Client: A glutamate sits on a loop of my target, a pentapeptide repeat protein from Nitrospirota, in a site it shares with aspartates and a stretch of helix. I want to understand what a nanobody needs there.

The target is: MENTKPPAIGLRISNDPMYRLLREGCIKEFNVKRAGGEAVDLTRCDLRGLDLRGLETDGLDFSECYFRQADLRGIDFRNAKLEGASINAAKISGAYFPIELSASEIELSLLHGTRMRYQPKP

The starting nanobody is: QVQLQESGGGLVQAGGSLRLSCAASGNIDISYAMGWYRQAPGKEREFVAAILSDGDLVYADSVKGRFTISRDNAKNTVYLQMNSLKPEDTAVYYCASIFRGYWGQGTQVTVSS

The predicted pose of the binder on its target:
Amino acid sequence: MENTKPPAIGLRISNDPMYRLLREGCIKEFNVKRAGGEAVDLTRCDLRGLDLRGLETDGLDFSECYFRQADLRGIDFRNAKLEGASINAAKISGAYFPIELSASEIELSLLHGTRMRYQPKP
Amino acid sequence: QVQLQESGGGLVQAGGSLRLSCAASGNIDISYAMGWYRQAPGKEREFVAAILSDGDLVYADSVKGRFTISRDNAKNTVYLQMNSLKPEDTAVYYCASIFRGYWGQGTQVTVSS
Repeated sequence: MENTKPPAIGLRISNDPMYRLLREGCIKEFNVKRAGGEAVDLTRCDLRGLDLRGLETDGLDFSECYFRQADLRGIDFRNAKLEGASINAAKISGAYFPIELSASEIELSLLHGTRMRYQPKP
Repeated sequence: QVQLQESGGGLVQAGGSLRLSCAASGNIDISYAMGWYRQAPGKEREFVAAILSDGDLVYADSVKGRFTISRDNAKNTVYLQMNSLKPEDTAVYYCASIFRGYWGQGTQVTVSS
């Protein structure tokens, strides 16, 4: 039945109730359930156009997520994973990004929708 | 070095009150999400209350209306006011910087019937 997953590229379809909370704009409930220990896998998720302001992001993995046109203002992503995420046309004023992402990678993604690459480690 | 230190635990009769304090060292920023958890003997640690980065207050259903979390940034301290205590509230109570992974050593609260 569901033995075939989408190819390694592209967005996955998620039935995770925590992901649905984000889709429904229930950011406060999402944060509450996380504080209570609810696990969530957000990798490769579609977050385009969502208002995510107020999201508690520490420890979350947003690798390969699409944030096109999302409202990310004020969000602190410094302790989240964002490798491969795309933020084309997102609102990012006041946001913090992981130290692994250069300003150039962020800008390129914001303007052109490229997937952000982490800097190589020395 | 202990970076979060709980105090205020003890023995109290059912229906009584206690106030727990959680003093943070100066390098822990309590304006980030802070919380209280508890662990009764033989049980897993469970969530009690949180004060989130935006100031929103969150409570487990079992303590709503009875417990109040607060913080005092000037004293770098988080509080848990526990009223109408029940024997089921007996546990070691832990303060935490929830998403940053810092935990205190815990303080024992025992509620006698």

Consultant: Every effect on binding here is inferred from computed structures, and none has been checked by experiment. Numbering runs sequentially along each chain, with no antibody scheme.

That glutamate is target E56, which hydrogen bonds with binder S53 in CDR2. From CDR3, I98 and F99 lie against the target helix, and R100 pairs with target D58. Binder Y37, F47, D56 and V58 also meet the target on or beside that helix. Each mutant is compared with the parent, meaning the best design so far.

Client: Binder A33, in CDR1, only grazes target E56. What does A33K do?

Consultant: It is predicted to weaken binding. The mutant has no reliable bound arrangement, so its contacts can't be read. Lysine could in principle pair with glutamate, but there may be too little room for it here.

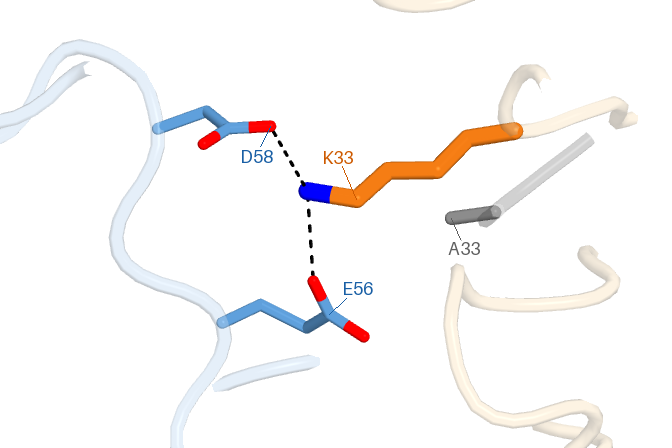
A33K is shown near target E56 and D58, with the old side chain gray, the new one orange and target residues blue. In every panel, a dashed line is a polar contact in that particular model; the description keeps to bonds found in a majority of the models.

Client: Binder R100 forms a salt bridge with target D58. How about R100V?

Consultant: Weaker binding is predicted, and the nanobody's placement becomes uncertain. Valine is short and uncharged, so the likely cost is the lost pairing with the aspartate.

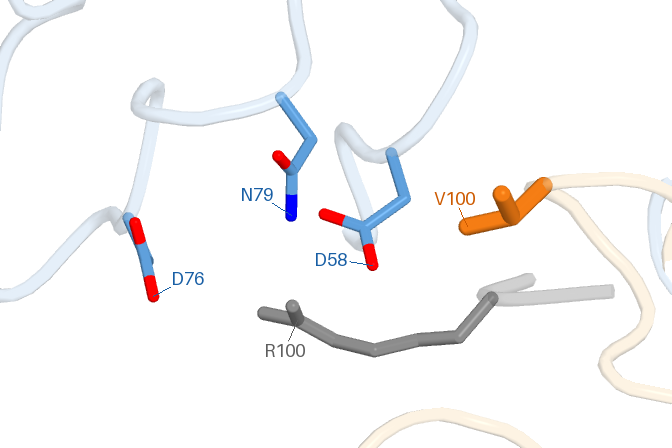
R100V is shown with target D58, D76 and N79.

Client: Binder F99 rests against target R34, A35, E56 and D58. What happens with F99W?

Consultant: That substitution is expected to weaken binding, and no dependable complex emerges. Phenylalanine spans the helix and the acidic loop, and the larger tryptophan ring may not fit between them.

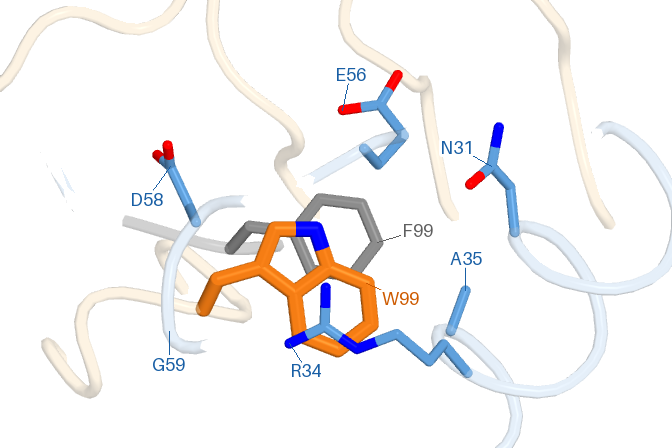
F99W is shown among target N31, R34, A35, E56, D58 and G59.

Client: Binder S53 hydrogen bonds to target E56 through both backbone and side chain. And S53A?

Consultant: The prediction is weaker binding, with no clear docking position. Alanine lacks only serine's hydroxyl, which suggests that this group's bond to the glutamate matters.

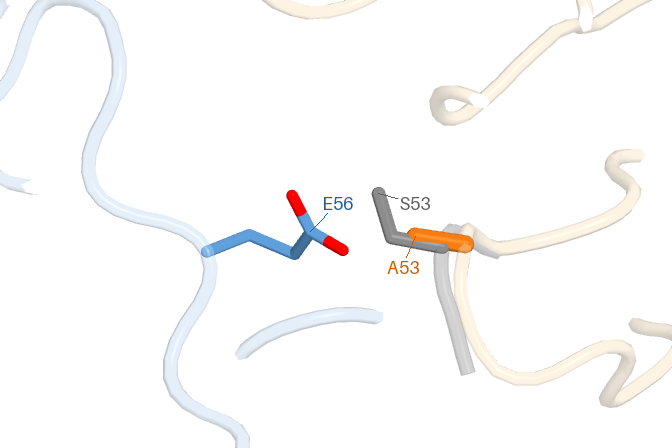
S53A is shown beside target E56.

Client: Binder V58, in CDR2, sits against target V32. What does V58K give?

Consultant: It is predicted to weaken binding. The modelled complex is too uncertain to interpret, but a long, charged side chain is plausibly a poor replacement in a nonpolar contact between valines.

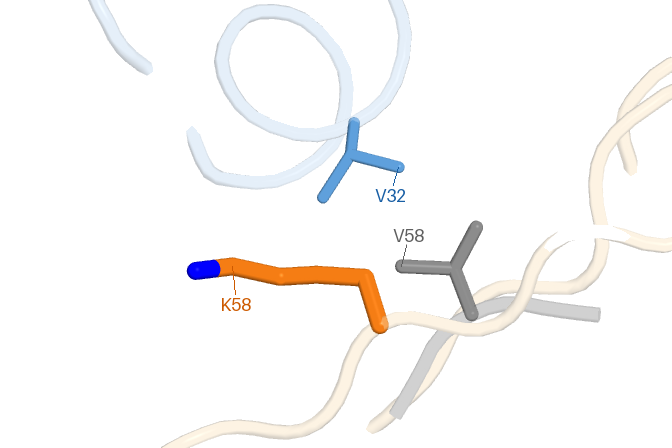
Binder V58K is shown beside target V32.

Client: Binder Y32, in CDR1, lightly brushes target D76 and R78. What about Y32R?

Consultant: This is predicted to strengthen binding greatly, and the mutant becomes the parent. The arginine forms salt bridges with target D58 and D76 and also lies against D76. Its long reach and broad, positively charged tip probably let it turn a marginal contact into an anchor between the aspartates.

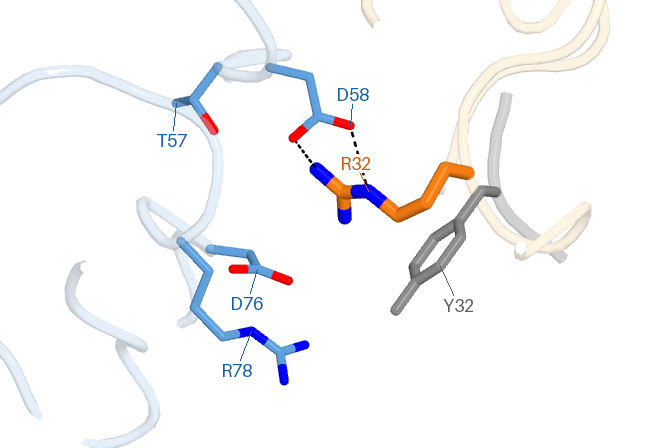
Y32R is shown with target T57, D58, D76 and R78.

Client: In this parent, binder S53 still has its hydrogen bonds to target E56. How does S53H fare?

Consultant: Binding is expected to weaken. Yet histidine keeps both kinds of hydrogen bond and presses against E56, as binder L52 now does too. The contacts don't explain the loss, though the ring's bulk may carry a cost.

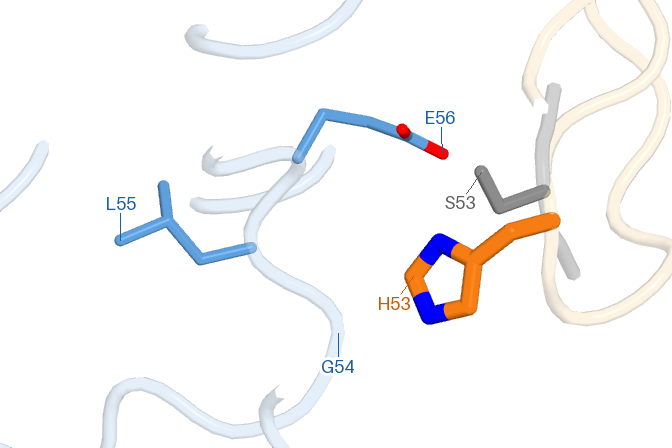
S53H is shown with target G54, L55 and E56.

Client: Binder I98 packs against target A35. What follows from I98V?

Consultant: Predicted binding weakens. Valine still touches A35, but with one carbon fewer it may cover that small nonpolar residue less fully.

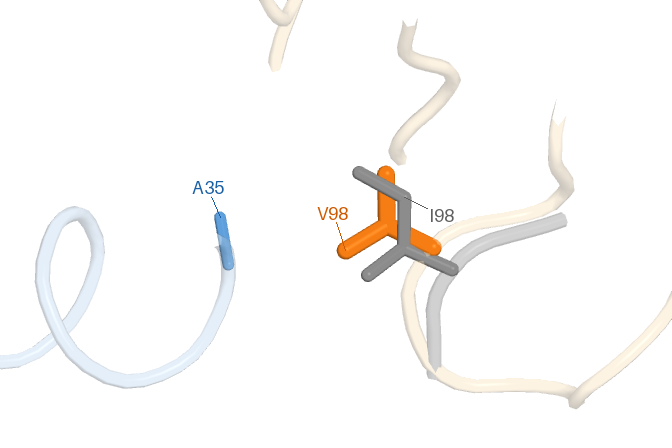
I98V is shown beside target A35.

Client: Binder R100 now lies along target D58 as well as forming the salt bridge. What does R100S do?

Consultant: It is predicted to weaken binding. Serine hardly reaches D58, and binder R32 ends up near target R78, another positive charge. Apparently R32's own bridge to D58 doesn't make R100 redundant.

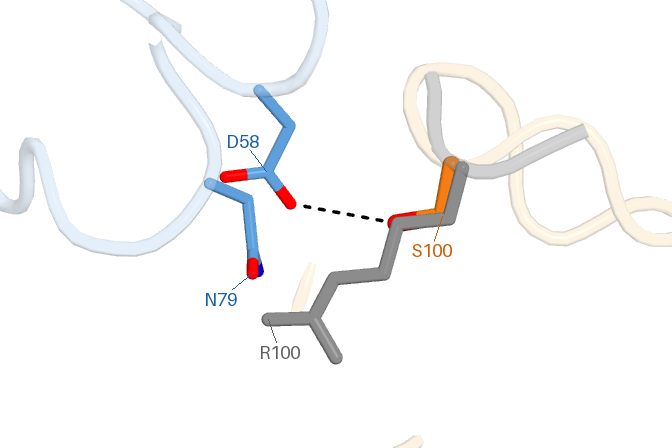
R100S is shown with target D58 and N79.

Client: Binder L52, in CDR2, makes only glancing contact with target N31 and E56. And L52P?

Consultant: A large weakening of binding is predicted, and the mutant has no trustworthy placement. Proline restricts the backbone and removes its amide hydrogen, so it may distort the segment that presents binder S53.

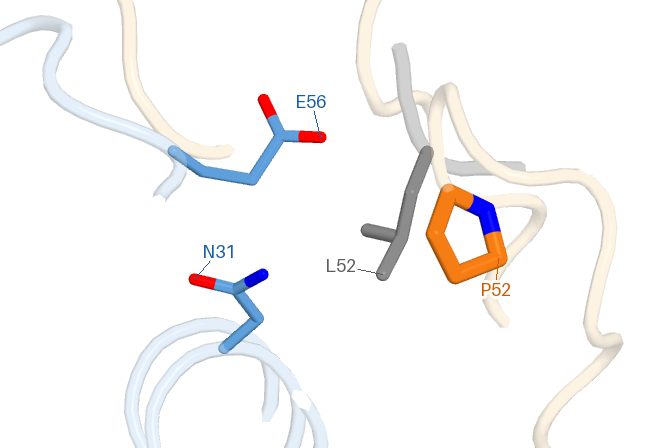
L52P is shown with target N31 and E56.

Client: Binder D54 sits close to target E56, and both are negative. What comes of D54N?

Consultant: It is predicted to strengthen binding, so the parent is now Y32R+D54N. The neutral asparagine just skims E56, and the salt bridge from binder D56 to target K28 is lost. Relief of charge repulsion seems to outweigh that loss.

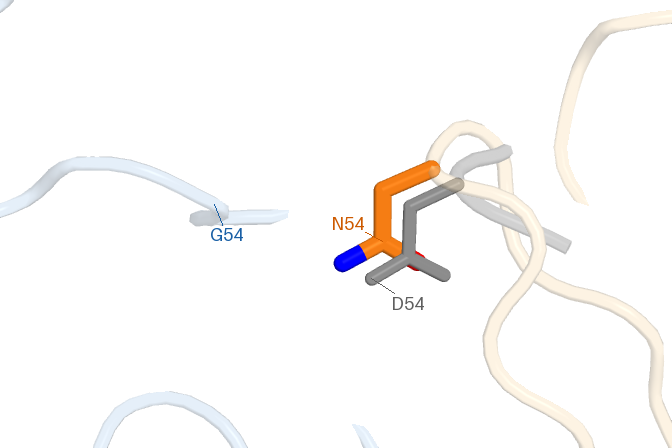
Binder D54N is shown beside target G54.

Client: Binder L52 is still only just in touch with target N31 and E56. How about L52M?

Consultant: Stronger binding is predicted, making Y32R+L52M+D54N the parent. Methionine settles against both N31 and E56. Its unbranched, flexible chain can probably follow a surface that leucine barely reaches.

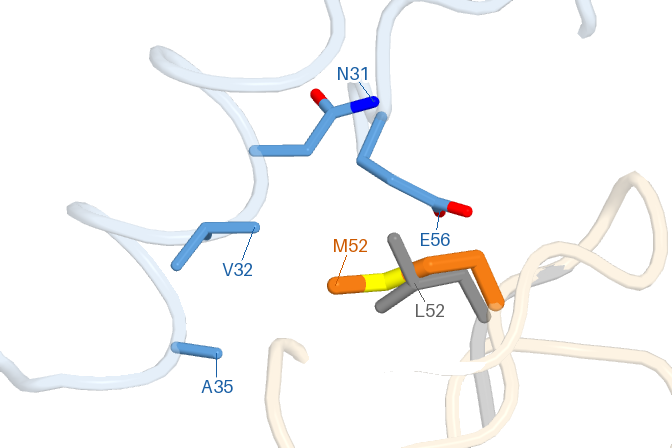
L52M is shown with target N31, V32, A35 and E56.

Client: Binder I98 still rests on target A35. What happens with I98L?

Consultant: That is expected to weaken binding sharply. Leucine also contacts A35, so the contacts alone don't account for the drop. The two side chains are isomers, which points to shape: moving the branch may spoil the local fit.

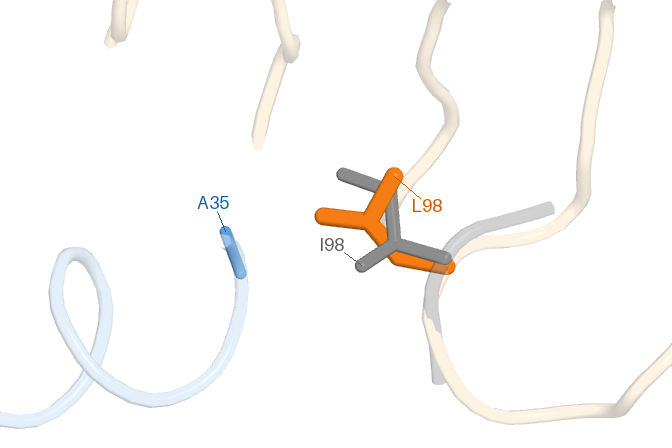
I98L is shown beside target A35.

Client: Binder F99 continues to touch target R34, A35, E56 and D58. What does F99Q give?

Consultant: Much weaker binding is predicted, with no well-defined complex. A flexible, polar glutamine presumably can't replace the flat ring as a packing surface for both helix and loop.

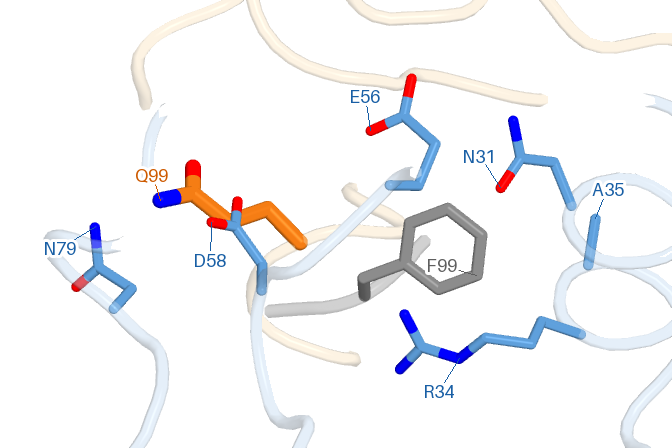
F99Q is laid onto the parent's pose, with target N31, R34, A35, E56, D58 and N79.

Client: Binder S53 remains hydrogen bonded to target E56. What about S53R?

Consultant: It is predicted to weaken binding. Arginine keeps the backbone bond to E56, loses the side-chain one, and reaches target D76 to pack and form a salt bridge. Both it and binder R32 now sit near the positive target R78. R32 also loses its packing on D76, and binder R100 its bridge to target D58. The new pairing seems to disturb more than it adds.

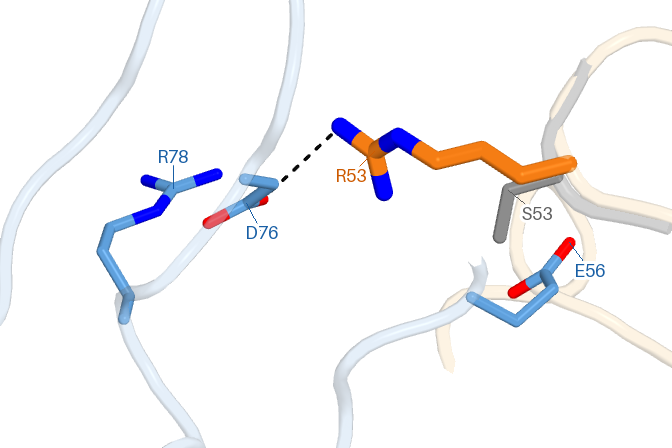
S53R is shown with target E56, D76 and R78.

Client: With binder I98 lying against target A35, how does I98F fare?

Consultant: Binding is predicted to weaken greatly. Phenylalanine still meets A35, so the cause isn't evident from the contacts. The ring may be too bulky for a space that suits isoleucine.

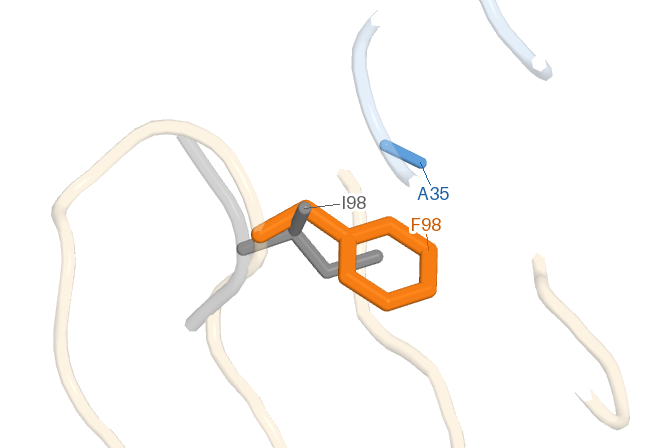
I98F is shown beside target A35.

Client: Which design comes out best overall?

Consultant: Y32R+L52M+D54N, which is predicted to bind far more strongly than the starting nanobody and has a confidently modelled interface.

Its sequence is: QVQLQESGGGLVQAGGSLRLSCAASGNIDISRAMGWYRQAPGKEREFVAAIMSNGDLVYADSVKGRFTISRDNAKNTVYLQMNSLKPEDTAVYYCASIFRGYWGQGTQVTVSS

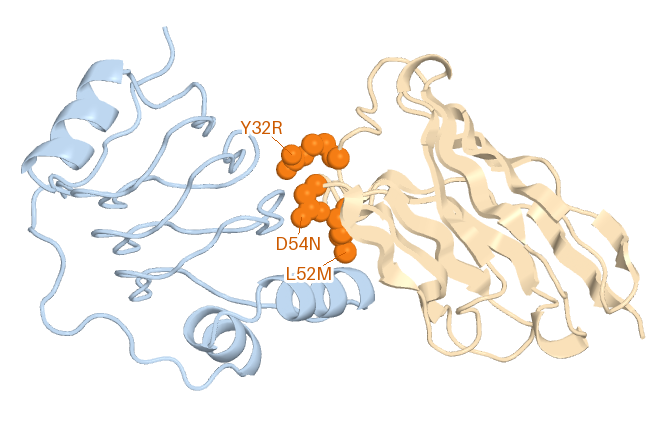
The whole final complex is shown with the target pale blue, the binder pale orange and the side chains of Y32R+L52M+D54N as orange spheres.

Client: So what does this target want from a binder?

Consultant: The predictions favor well-placed positive charge at the acidic loops: arginine at binder position 32 to bridge target D58 and D76, and at 100 to pair with D58. Around target E56, they favor a small hydrogen-bonding serine at binder position 53, a flexible methionine at 52 and a neutral asparagine at 54.

Along the helix, they favor closely fitted nonpolar side chains, with binder V58 on target V32, binder I98 on target A35, and binder F99 spanning helix and loop. Framework Y37 adds a hydrogen bond to the backbone of A35, though no mutant tests it.

They argue against a negative charge at binder position 54, proline at 52, and changes of size or branching at 98 and 99. They also discourage adding positive charge indiscriminately, since lysine at 33 or 58 and arginine at 53 are each expected to weaken binding.